# Designing an antibody Fv against a DUF2384 protein

The target is a DUF2384 domain-containing protein from Rhodanobacteraceae: MREQIAFAAFSMLEERLSDFSNMLIMGLGDRTRAVWWMCMRHRNLDGRNAYQVIADGEVDRLWEVVESLCGAPEL

The starting Fv, numbered sequentially along each chain, is: VH: QVQLVQSGAEVKKPGSSVKVSCKASGGTVSALIIIWVRQAPGQGLEWMGRINIILGIANYAQKFQGRVTITADKSTTTAYMELSSLRSEDTAVYYCARLRLRRSRVYVDDWGQGTLVTVSS VL: DIQMTQSPSTLSASVGDRVTITCRASQSVSTYLAWYQQKPGKAPKLLIYKATNLASGVPSRFSGSGSGTEFTLTISSLQPDDFATYYCQQTYQIYVTFGQGTKLEIK

Computed backbone of the complex, before any changes:
């Protein structure tokens, strides 16, 4: 995926799902890492990237994956 | 609950380095983000940096860039903060704490007990 | 970096008083604002997260309000246990910053 397209898509995510995008950046420690994380395929998302998961209506599942990656769940 | 236990107090000479450890125990969490905050006598809280223990990714406050190194050992769930080129104004209590990320809830909890570092000649 | 400025720096009050502490951010932090209480020789304790939410075990006399750049912590009826230093903190950016603190003293 070209860098320009990836960053533009993330800018749109920041407008539409600002709390989610902020959490991802905070967890990964870098906006550029968050941009590429959204584009990568993930085994725990059934081989989909995060944009596909959003399009499939599974935003809650996406939150669960990001929380397990970026922060510890409370017992 | 996660519990953070820090290494003991240290007395250092100017120009030397200090390395403070912060061991996480308890809980069954798969990832921890640890921040480091210091507090000079009679002063406020000053953030120094953070690390995601699992990813090994650290970020530093601009003031400390070049003097602080934050590392982690994920096999022991321990974070380390090393501050070099110590000066008397680095005398402070150094805290580690857990940065919590939960559905846009971002806050610091589970503070360590603090480590007094005294820099004197 | 986003600068966090608290006012007042020191506040004298009596048991039973309503007190308000303010925190101003140099640019918007949305609702990514927490409040902490610290007593001498102790680590800070979380009071409020996400600007308005009481942390577990925190008395209901504590409340938080605000968004964007202006935030307040209110203690509705001051108790002896509340004399401490209070800090606001933003976590909107990767680079966390604290306010300079507000010391709440007995009058």
């Amino acid at each position: 995926m070209r860098e320009q397209i990836a960053f533009a898509a993330f800018s749109m995510l920041e407008e539409r799902l600002s709390d989610f995008s902020n959490m991802l950046i905070m967890g990964l420690g870098d906006r550029t890492r968050a941009v590429w994380w959204m584009c990568m395929r993930h085994r725990n998302l059934d081989g989909r990237n995060a944009y596909q998961v959003i399009a499939d209506g599974e935003v809650d599942r996406l939150w669960e994956v990001v929380e397990s990656l970026c922060g510890a769940p409370e017992l | 609950q996660v519990q953070l236990v820090q290494s003991g107090a240290e007395v250092k000479k100017p120009g030397s380095s200090v390395k403070v450890s912060c061991k996480a125990s308890g809980g069954t969490v798969s990832a921890l983000i640890i921040i480091w905050v210091r507090q000079a006598p009679g002063q406020g809280l000053e953030w120094m940096g953070r690390i995601n223990i699992i990813l090994g990714i650290a970020n530093y406050a601009q003031k400390f860039q070049g003097r602080v190194t934050i590392t982690a050992d994920k096999s022991t769930t321990t974070a380390y903060m090393e501050l070099s080129s110590l000066r008397s104004e680095d005398t402070a209590v150094y805290y580690c704490a857990r940065l919590r990320l939960r559905r846009s809830r971002v806050y610091v909890d589970d503070w360590g007990q603090g480590t007094l570092v005294t820099v004197s000649s | 970096d986003i600068q966090m400025t608290q006012s007042p720096s020191t506040l004298s009050a009596s048991v039973g008083d309503r007190v308000t502490i303010t925190c101003r951010a140099s640019q918007s932090v949305s609702t990514y604002l927490a409040w902490y209480q610290q007593k001498p020789g102790k680590a800070p304790k979380l009071l409020i997260y996400k600007a308005t939410n009481l942390a577990s075990g925190v008395p209901s006399r504590f409340s938080g309000s605000g968004s964007g750049t202006e935030f307040t912590l209110t203690i509705s009826s001051l108790q002896p246990d509340d004399f401490a230093t209070y800090y606001c903190q933003q976590t909107y950016q990767i680079y966390v910053t604290f306010g300079q603190g507000t010391k709440l003293e007995i009058k």

All structures and binding outcomes here are computed predictions, not laboratory measurements.

1. What happens when the heavy chain takes G to R at position 27 and I to Y at position 33 in CDR-H1, I to R at position 57 in CDR-H2, and L to V at position 101 in CDR-H3? Predicted affinity falls, so the starting Fv remains the current lead. Neither design can be placed reliably on the target, which leaves no contacts to explain the loss.

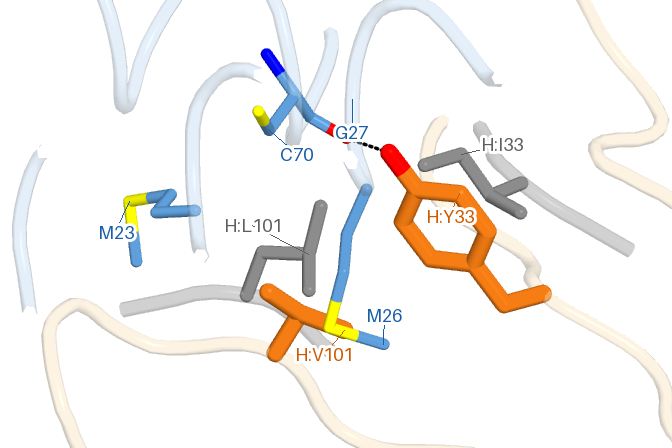
Heavy L101V and I33Y are shown with old side chains in gray, new ones in orange, and target M23, M26, G27 and C70 in blue. Here and below, any dashes link polar atoms that lie close in one sampled model; the text counts only contacts that most of the models share.

2. How does the heavy chain fare with G to D at position 27 and, in CDR-H3, L to F at position 99, L to V at position 101 and S to D at position 104? The modelled interaction is about as strong as before, and the current lead stays. This design does have a defined placement: heavy F99 rests on target M26, and heavy V101 on the nonpolar, sulfur-containing patch of target M23, M26 and C70. The new aspartates make little or no contact.

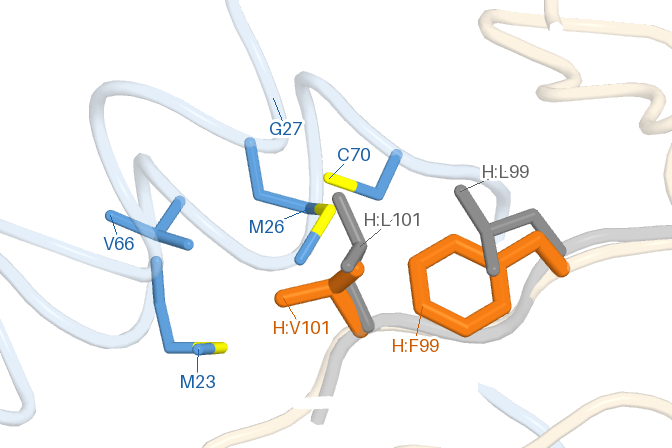
Heavy L101V and L99F appear with target M23, M26, G27, V66 and C70.

3. What comes of R to N at heavy position 50, in CDR-H2, with Y to G at light position 92, in CDR-L3? The calculation disfavors the pair, and it is dropped. Both replacements shrink large side chains and one removes a charge, but without a trustworthy complex the cause is unknown.

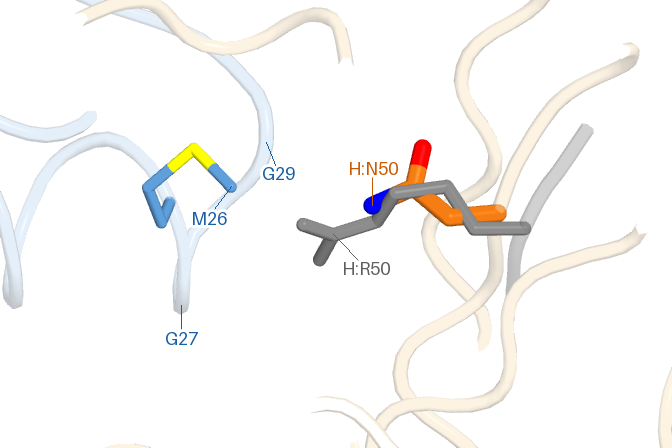
Heavy R50N is shown with target M26, G27 and G29.

4. What if the same sites take R to Y at heavy position 50 and Y to L at light position 92? This design is expected to be a weaker binder than the current lead, and its placement is also uncertain. Two losses suggest that at least one of the original residues is useful, without showing which.

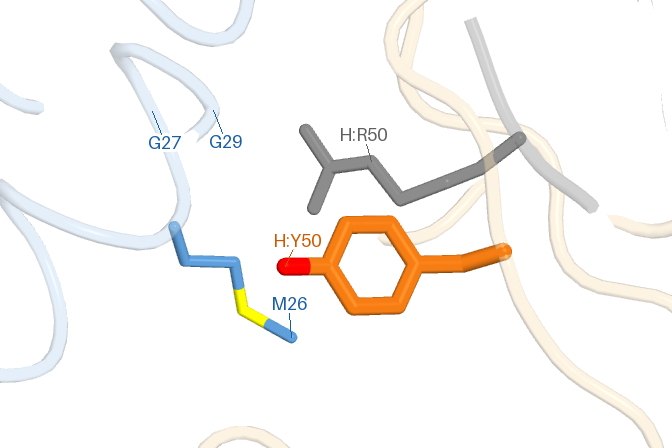
Heavy R50Y is drawn with target M26, G27 and G29.

5. What is the effect of T to V at heavy position 28, in CDR-H1, with Y to L at light position 32, in CDR-L1? Predicted affinity hardly moves, and neither replacement is kept. Each removes a hydroxyl group, but the binding geometry remains too uncertain to interpret.

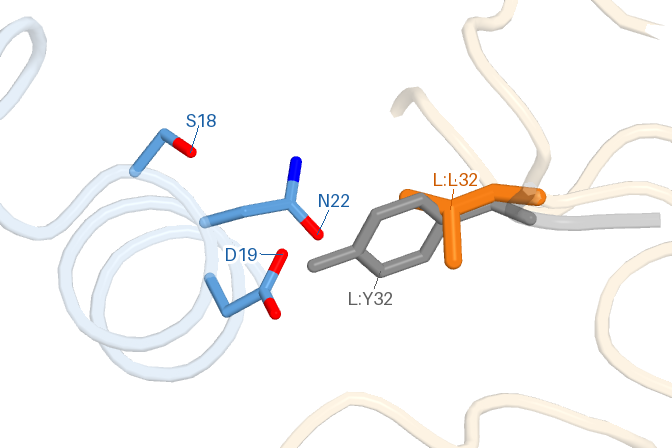
Light Y32L appears with target S18, D19 and N22.

6. How does a design fare with R to Y at heavy position 100, in CDR-H3, and I to V at light position 94, in CDR-L3? Predicted affinity rises, and this becomes the current lead. The Fv now has a defined placement, with light V94 against target I25, M26 and G29, while heavy Y100 makes no lasting contact. A compact nonpolar side chain plausibly suits the close approach that the target's glycine allows, but either replacement could account for the gain.

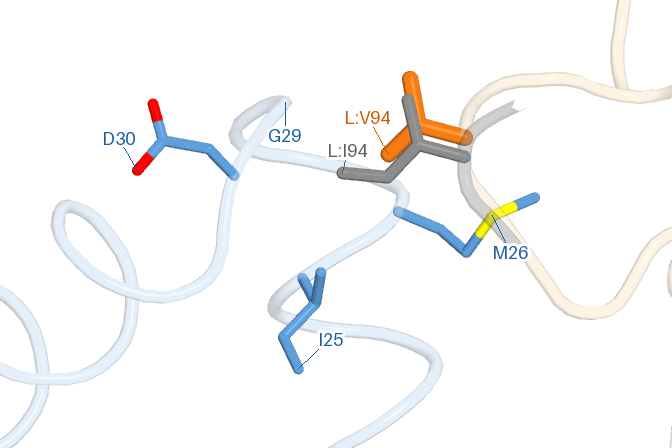
Light I94V is shown with target I25, M26, G29 and D30.

7. What follows from L to I at heavy position 55, in CDR-H2, with L to K at heavy position 101? The modelled interaction gets much weaker, so the current lead stands. Heavy L55 only grazes target G27 and L28, whereas heavy L101 lies against target M26 and C70. With the replacements, the Fv loses its reliable placement. Putting a charge on that nonpolar patch is the likely cause, although the lysine is not tested alone.

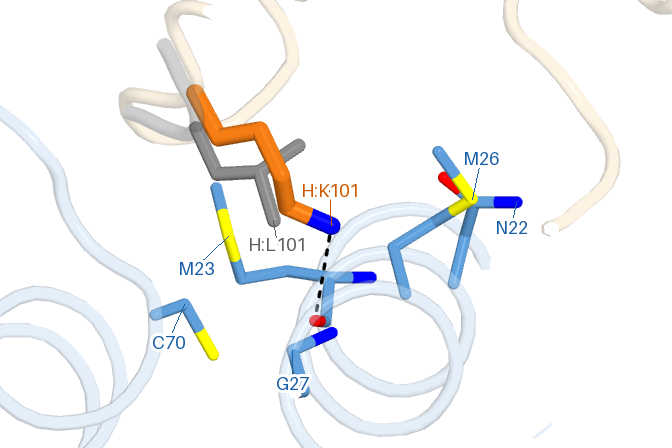
Heavy L101K is drawn with target N22, M23, M26, G27 and C70.

8. What about I to K at heavy position 54, in CDR-H2, with R to H at heavy position 102, in CDR-H3? The calculation strongly favors this design, which becomes the current lead. Heavy K54 hydrogen-bonds to the backbone of target S68, where isoleucine has no stable contact. Heavy H102 gives up the arginine's hydrogen bond to the target A72 backbone and its contact with target P73, and only skims the surface. Next door, heavy R103 trades a backbone hydrogen bond for a salt bridge with target E67. Heavy I57 also meets target L28, while light Y92 leaves target N22. The gain may reflect both the lysine's bond and these wider shifts.

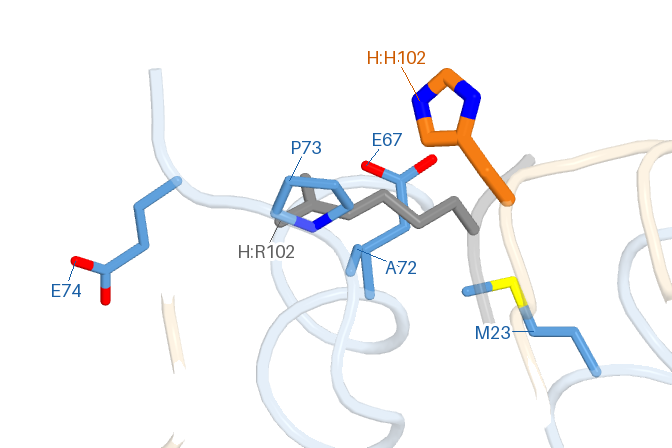
Heavy R102H appears with target M23, E67, A72, P73 and E74.

9. What results from T to N at heavy position 28 with N to F at heavy position 52, in CDR-H2? Predicted affinity falls sharply, and both are discarded. Heavy position 28 touches target P73 either way. Heavy N52, however, hydrogen-bonds to the backbone of target G27 and L69, while phenylalanine can only lean on target G27 and C70. Losing those bonds probably outweighs the new contacts between CDR-H3 and target A72, P73 and E74.

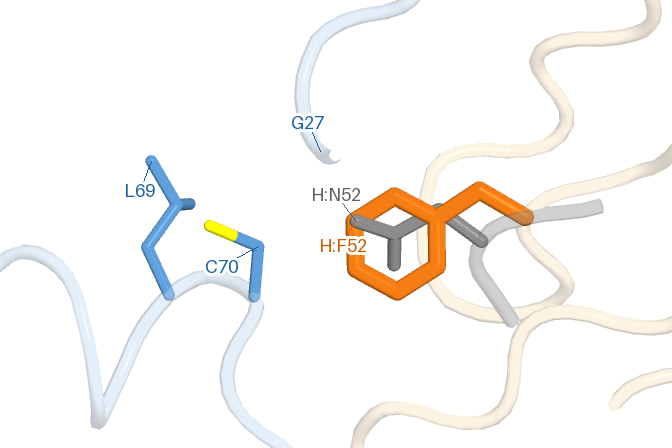
Heavy N52F is shown with target G27, L69 and C70.

10. How does N to A at heavy position 52 combine with Y to K at heavy position 100? The result is expected to be a weaker binder and is not kept. Heavy K100 holds the tyrosine's contact with target P73, but heavy A52 loses the asparagine's hydrogen bonds and just brushes target G27. Since both small and large nonpolar residues at heavy position 52 accompany losses, the missing amide seems a better explanation than size.

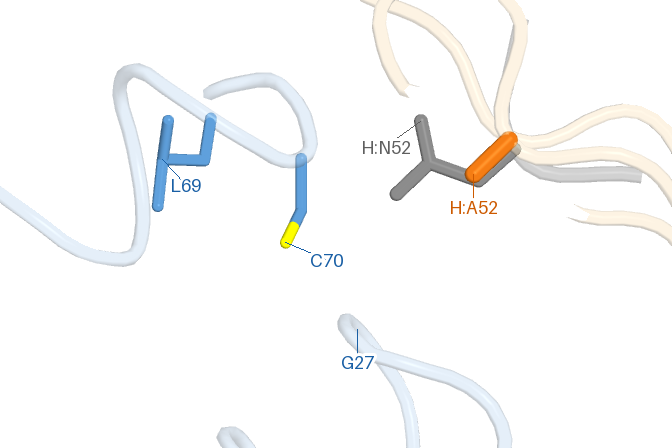
Heavy N52A is drawn with target G27, L69 and C70.

11. What happens with S to Q at heavy position 104, in CDR-H3, and V to I at light position 94? The modelled interaction gets weaker, leaving the current lead in place. Heavy position 104 scarcely reaches target D19 in either form. Light I94 adds target M26 to the valine's contacts with target I25 and G29, yet light Y32 loses its hydrogen bonds to the backbone of target S18 and D19, and heavy I57 leaves target L28. The extra bulk at either site may shift the surrounding loops.

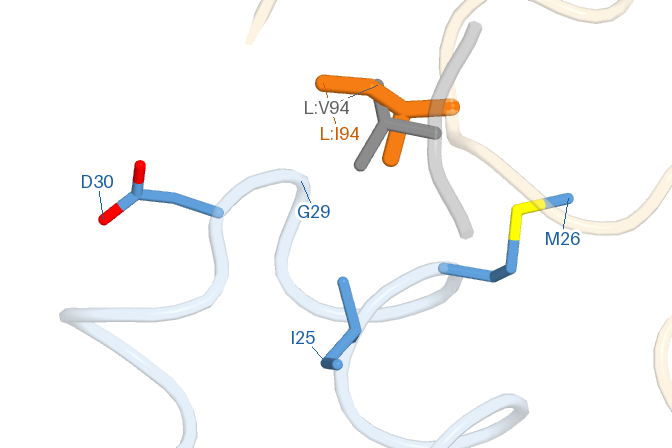
Light V94I appears with target I25, M26, G29 and D30.

12. What is the effect of L to T at heavy position 55 with R to L at heavy position 103, in CDR-H3? This design is strongly disfavored by the calculation and set aside. Heavy L103 still lies against target W63 but cannot form the arginine's salt bridges with target D60 and E67. Heavy T55 loses the leucine's faint contacts with target G27, L28 and L69. The lost charge pairing looks the larger cost, though both replacements may contribute.

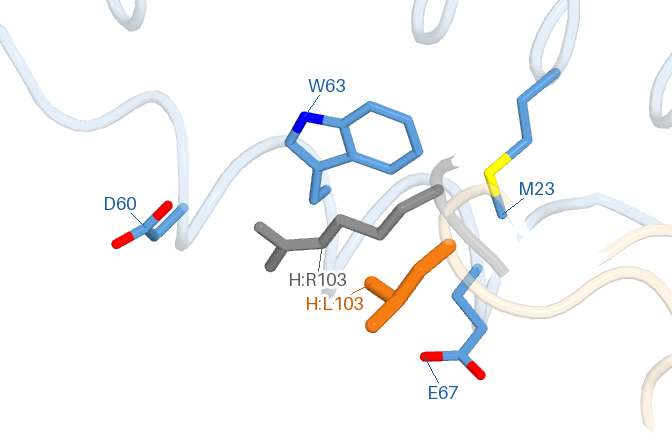
Heavy R103L is shown with target M23, D60, W63 and E67.

13. What if heavy CDR-H3 takes L to I at position 101, S to G at position 104 and V to T at position 106, along with Y to S at light position 95 in CDR-L3? Predicted affinity rises, and all four pass into the current lead. Heavy I101 covers target M23, M26 and C70 as leucine does, and the other three sites have little or no contact before or after. Elsewhere, heavy H102 gains a hydrogen bond to target E67, heavy L55 settles onto target L28, and the light Y92 backbone bonds to target N22. Against that, heavy L99 leaves target M26 and light Y32 loses its bonds to the target backbone. The loops may fit better overall, but no single replacement can be credited.

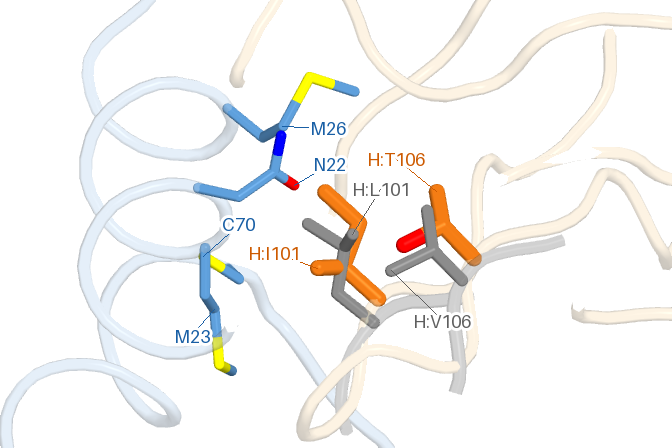
Heavy L101I and V106T are drawn with target N22, M23, M26 and C70.

14. How does N to F at heavy position 52 fare alongside V to L at light position 96, in CDR-L3? The modelled interaction gets weaker, and the current lead is retained. Light position 96 only grazes target M26 with either residue. Heavy F52 substitutes nonpolar contact for the hydrogen bonds to target G27 and L69, while heavy K54 loses its bond to target S68 and heavy L55 slips off target L28. This again suggests that the asparagine anchors CDR-H2.

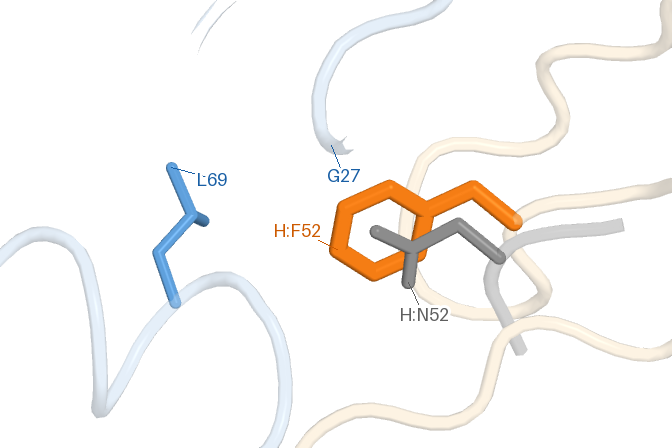
Heavy N52F appears with target G27 and L69.

15. What comes of heavy N to T at position 59 in CDR-H2, heavy R to Q at position 98 and Y to L at position 100 in CDR-H3, and light V to R at position 94? Predicted affinity falls steeply, and none is carried forward. Heavy T59 preserves the hydrogen bond to the target G29 backbone, heavy L100 stays on target P73, and heavy Q98 adds only glancing contacts. Light R94 loses the valine's close fit against target M26 and G29. Although light Y32 gains hydrogen bonds, heavy I101 leaves target C70 and heavy H102 loses its bond to target E67. A long, charged residue at light position 94 is a plausible cause, but it is one change among four.

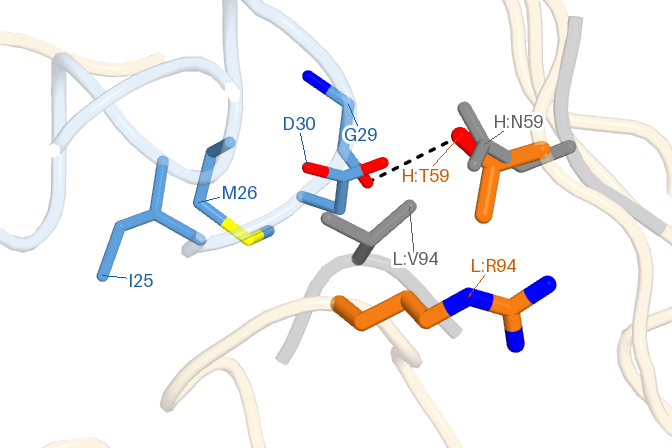
Light V94R and heavy N59T are shown with target I25, M26, G29 and D30.

16. What happens when light CDR-L3 takes Q to T at position 93 and V to L at position 96? The calculation shows no clear preference, so the current lead stays. Both positions only brush target M26, before and after. The apparent tolerance of light L96 supports heavy F52 as the cause of the loss in design 14.

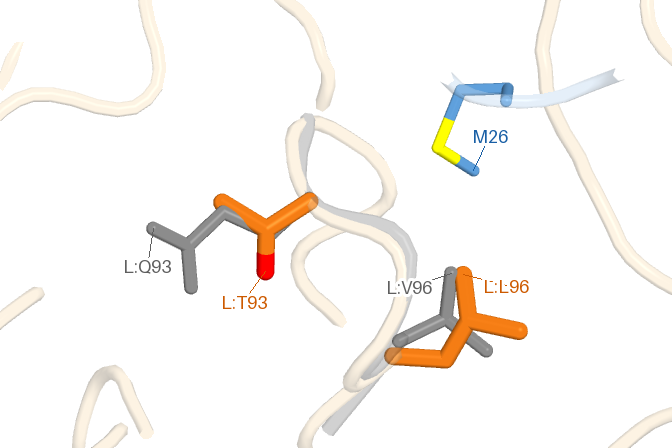
Light Q93T and V96L are drawn with target M26.

17. What about T to N at heavy position 28 with Q to T at light position 93? Predicted affinity is essentially unchanged, and neither is adopted. Heavy position 28 remains at the fringe of target E74, and light position 93 at the fringe of target M26. Heavy N28 seems harmless here, which points to heavy F52 in design 9 as well.

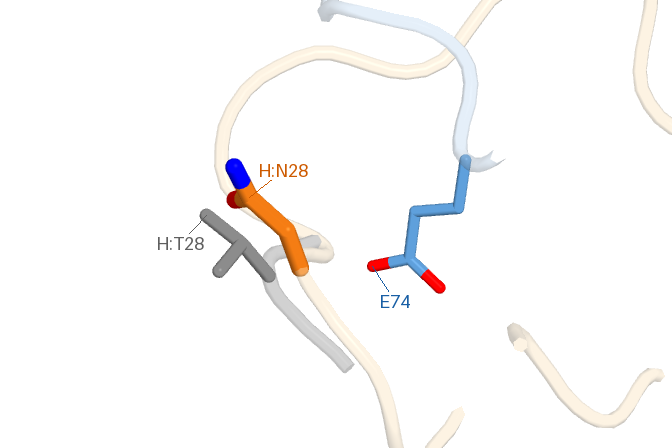
Heavy T28N appears with target E74.

The best overall is design 13, which also carries the replacements of designs 6 and 8 and is expected to be a much stronger binder than the starting Fv: VH: QVQLVQSGAEVKKPGSSVKVSCKASGGTVSALIIIWVRQAPGQGLEWMGRINIKLGIANYAQKFQGRVTITADKSTTTAYMELSSLRSEDTAVYYCARLYIHRGRTYVDDWGQGTLVTVSS VL: DIQMTQSPSTLSASVGDRVTITCRASQSVSTYLAWYQQKPGKAPKLLIYKATNLASGVPSRFSGSGSGTEFTLTISSLQPDDFATYYCQQTYQVSVTFGQGTKLEIK

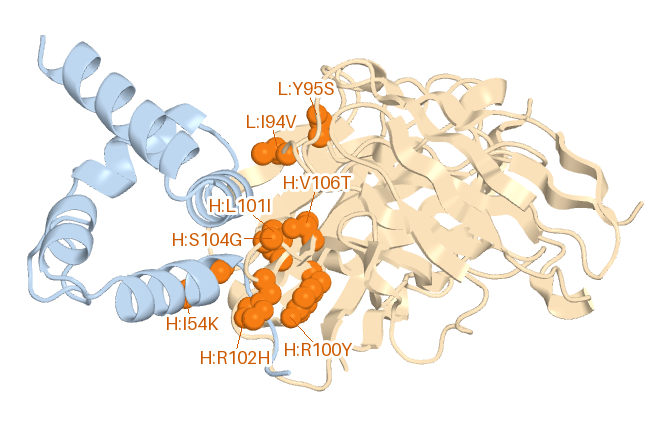
The whole final complex shows the target in pale blue, the binder in pale orange, and side chains that differ from the start as orange spheres.

The predictions favor a nonpolar core bordered by polar contacts. Heavy I101 covers target M23, M26 and C70, supported by heavy I33 on target C70 and heavy L55 on target L28 and L69. A compact valine at light position 94 fits against target M26 and G29, and heavy Y100 rests on target P73.

Around this core, the models favor hydrogen-bond donors facing the target backbone: heavy R50 at target M26, heavy N52 at target G27 and L69, heavy K54 at target S68, and heavy N59 at target G29. The target's acidic residues take positive or hydrogen-bonding partners, with heavy R103 and H102 at target E67, and light K50 and Y32 at target D19.

Because every design combines replacements, the role of each residue is an inference. Within that limit, the predictions tolerate modest changes at heavy position 28 and light positions 93 and 96. They argue against a positive charge at heavy position 101, a side chain larger than valine at light position 94, and removing either the amide of heavy N52 or the charge of heavy R103.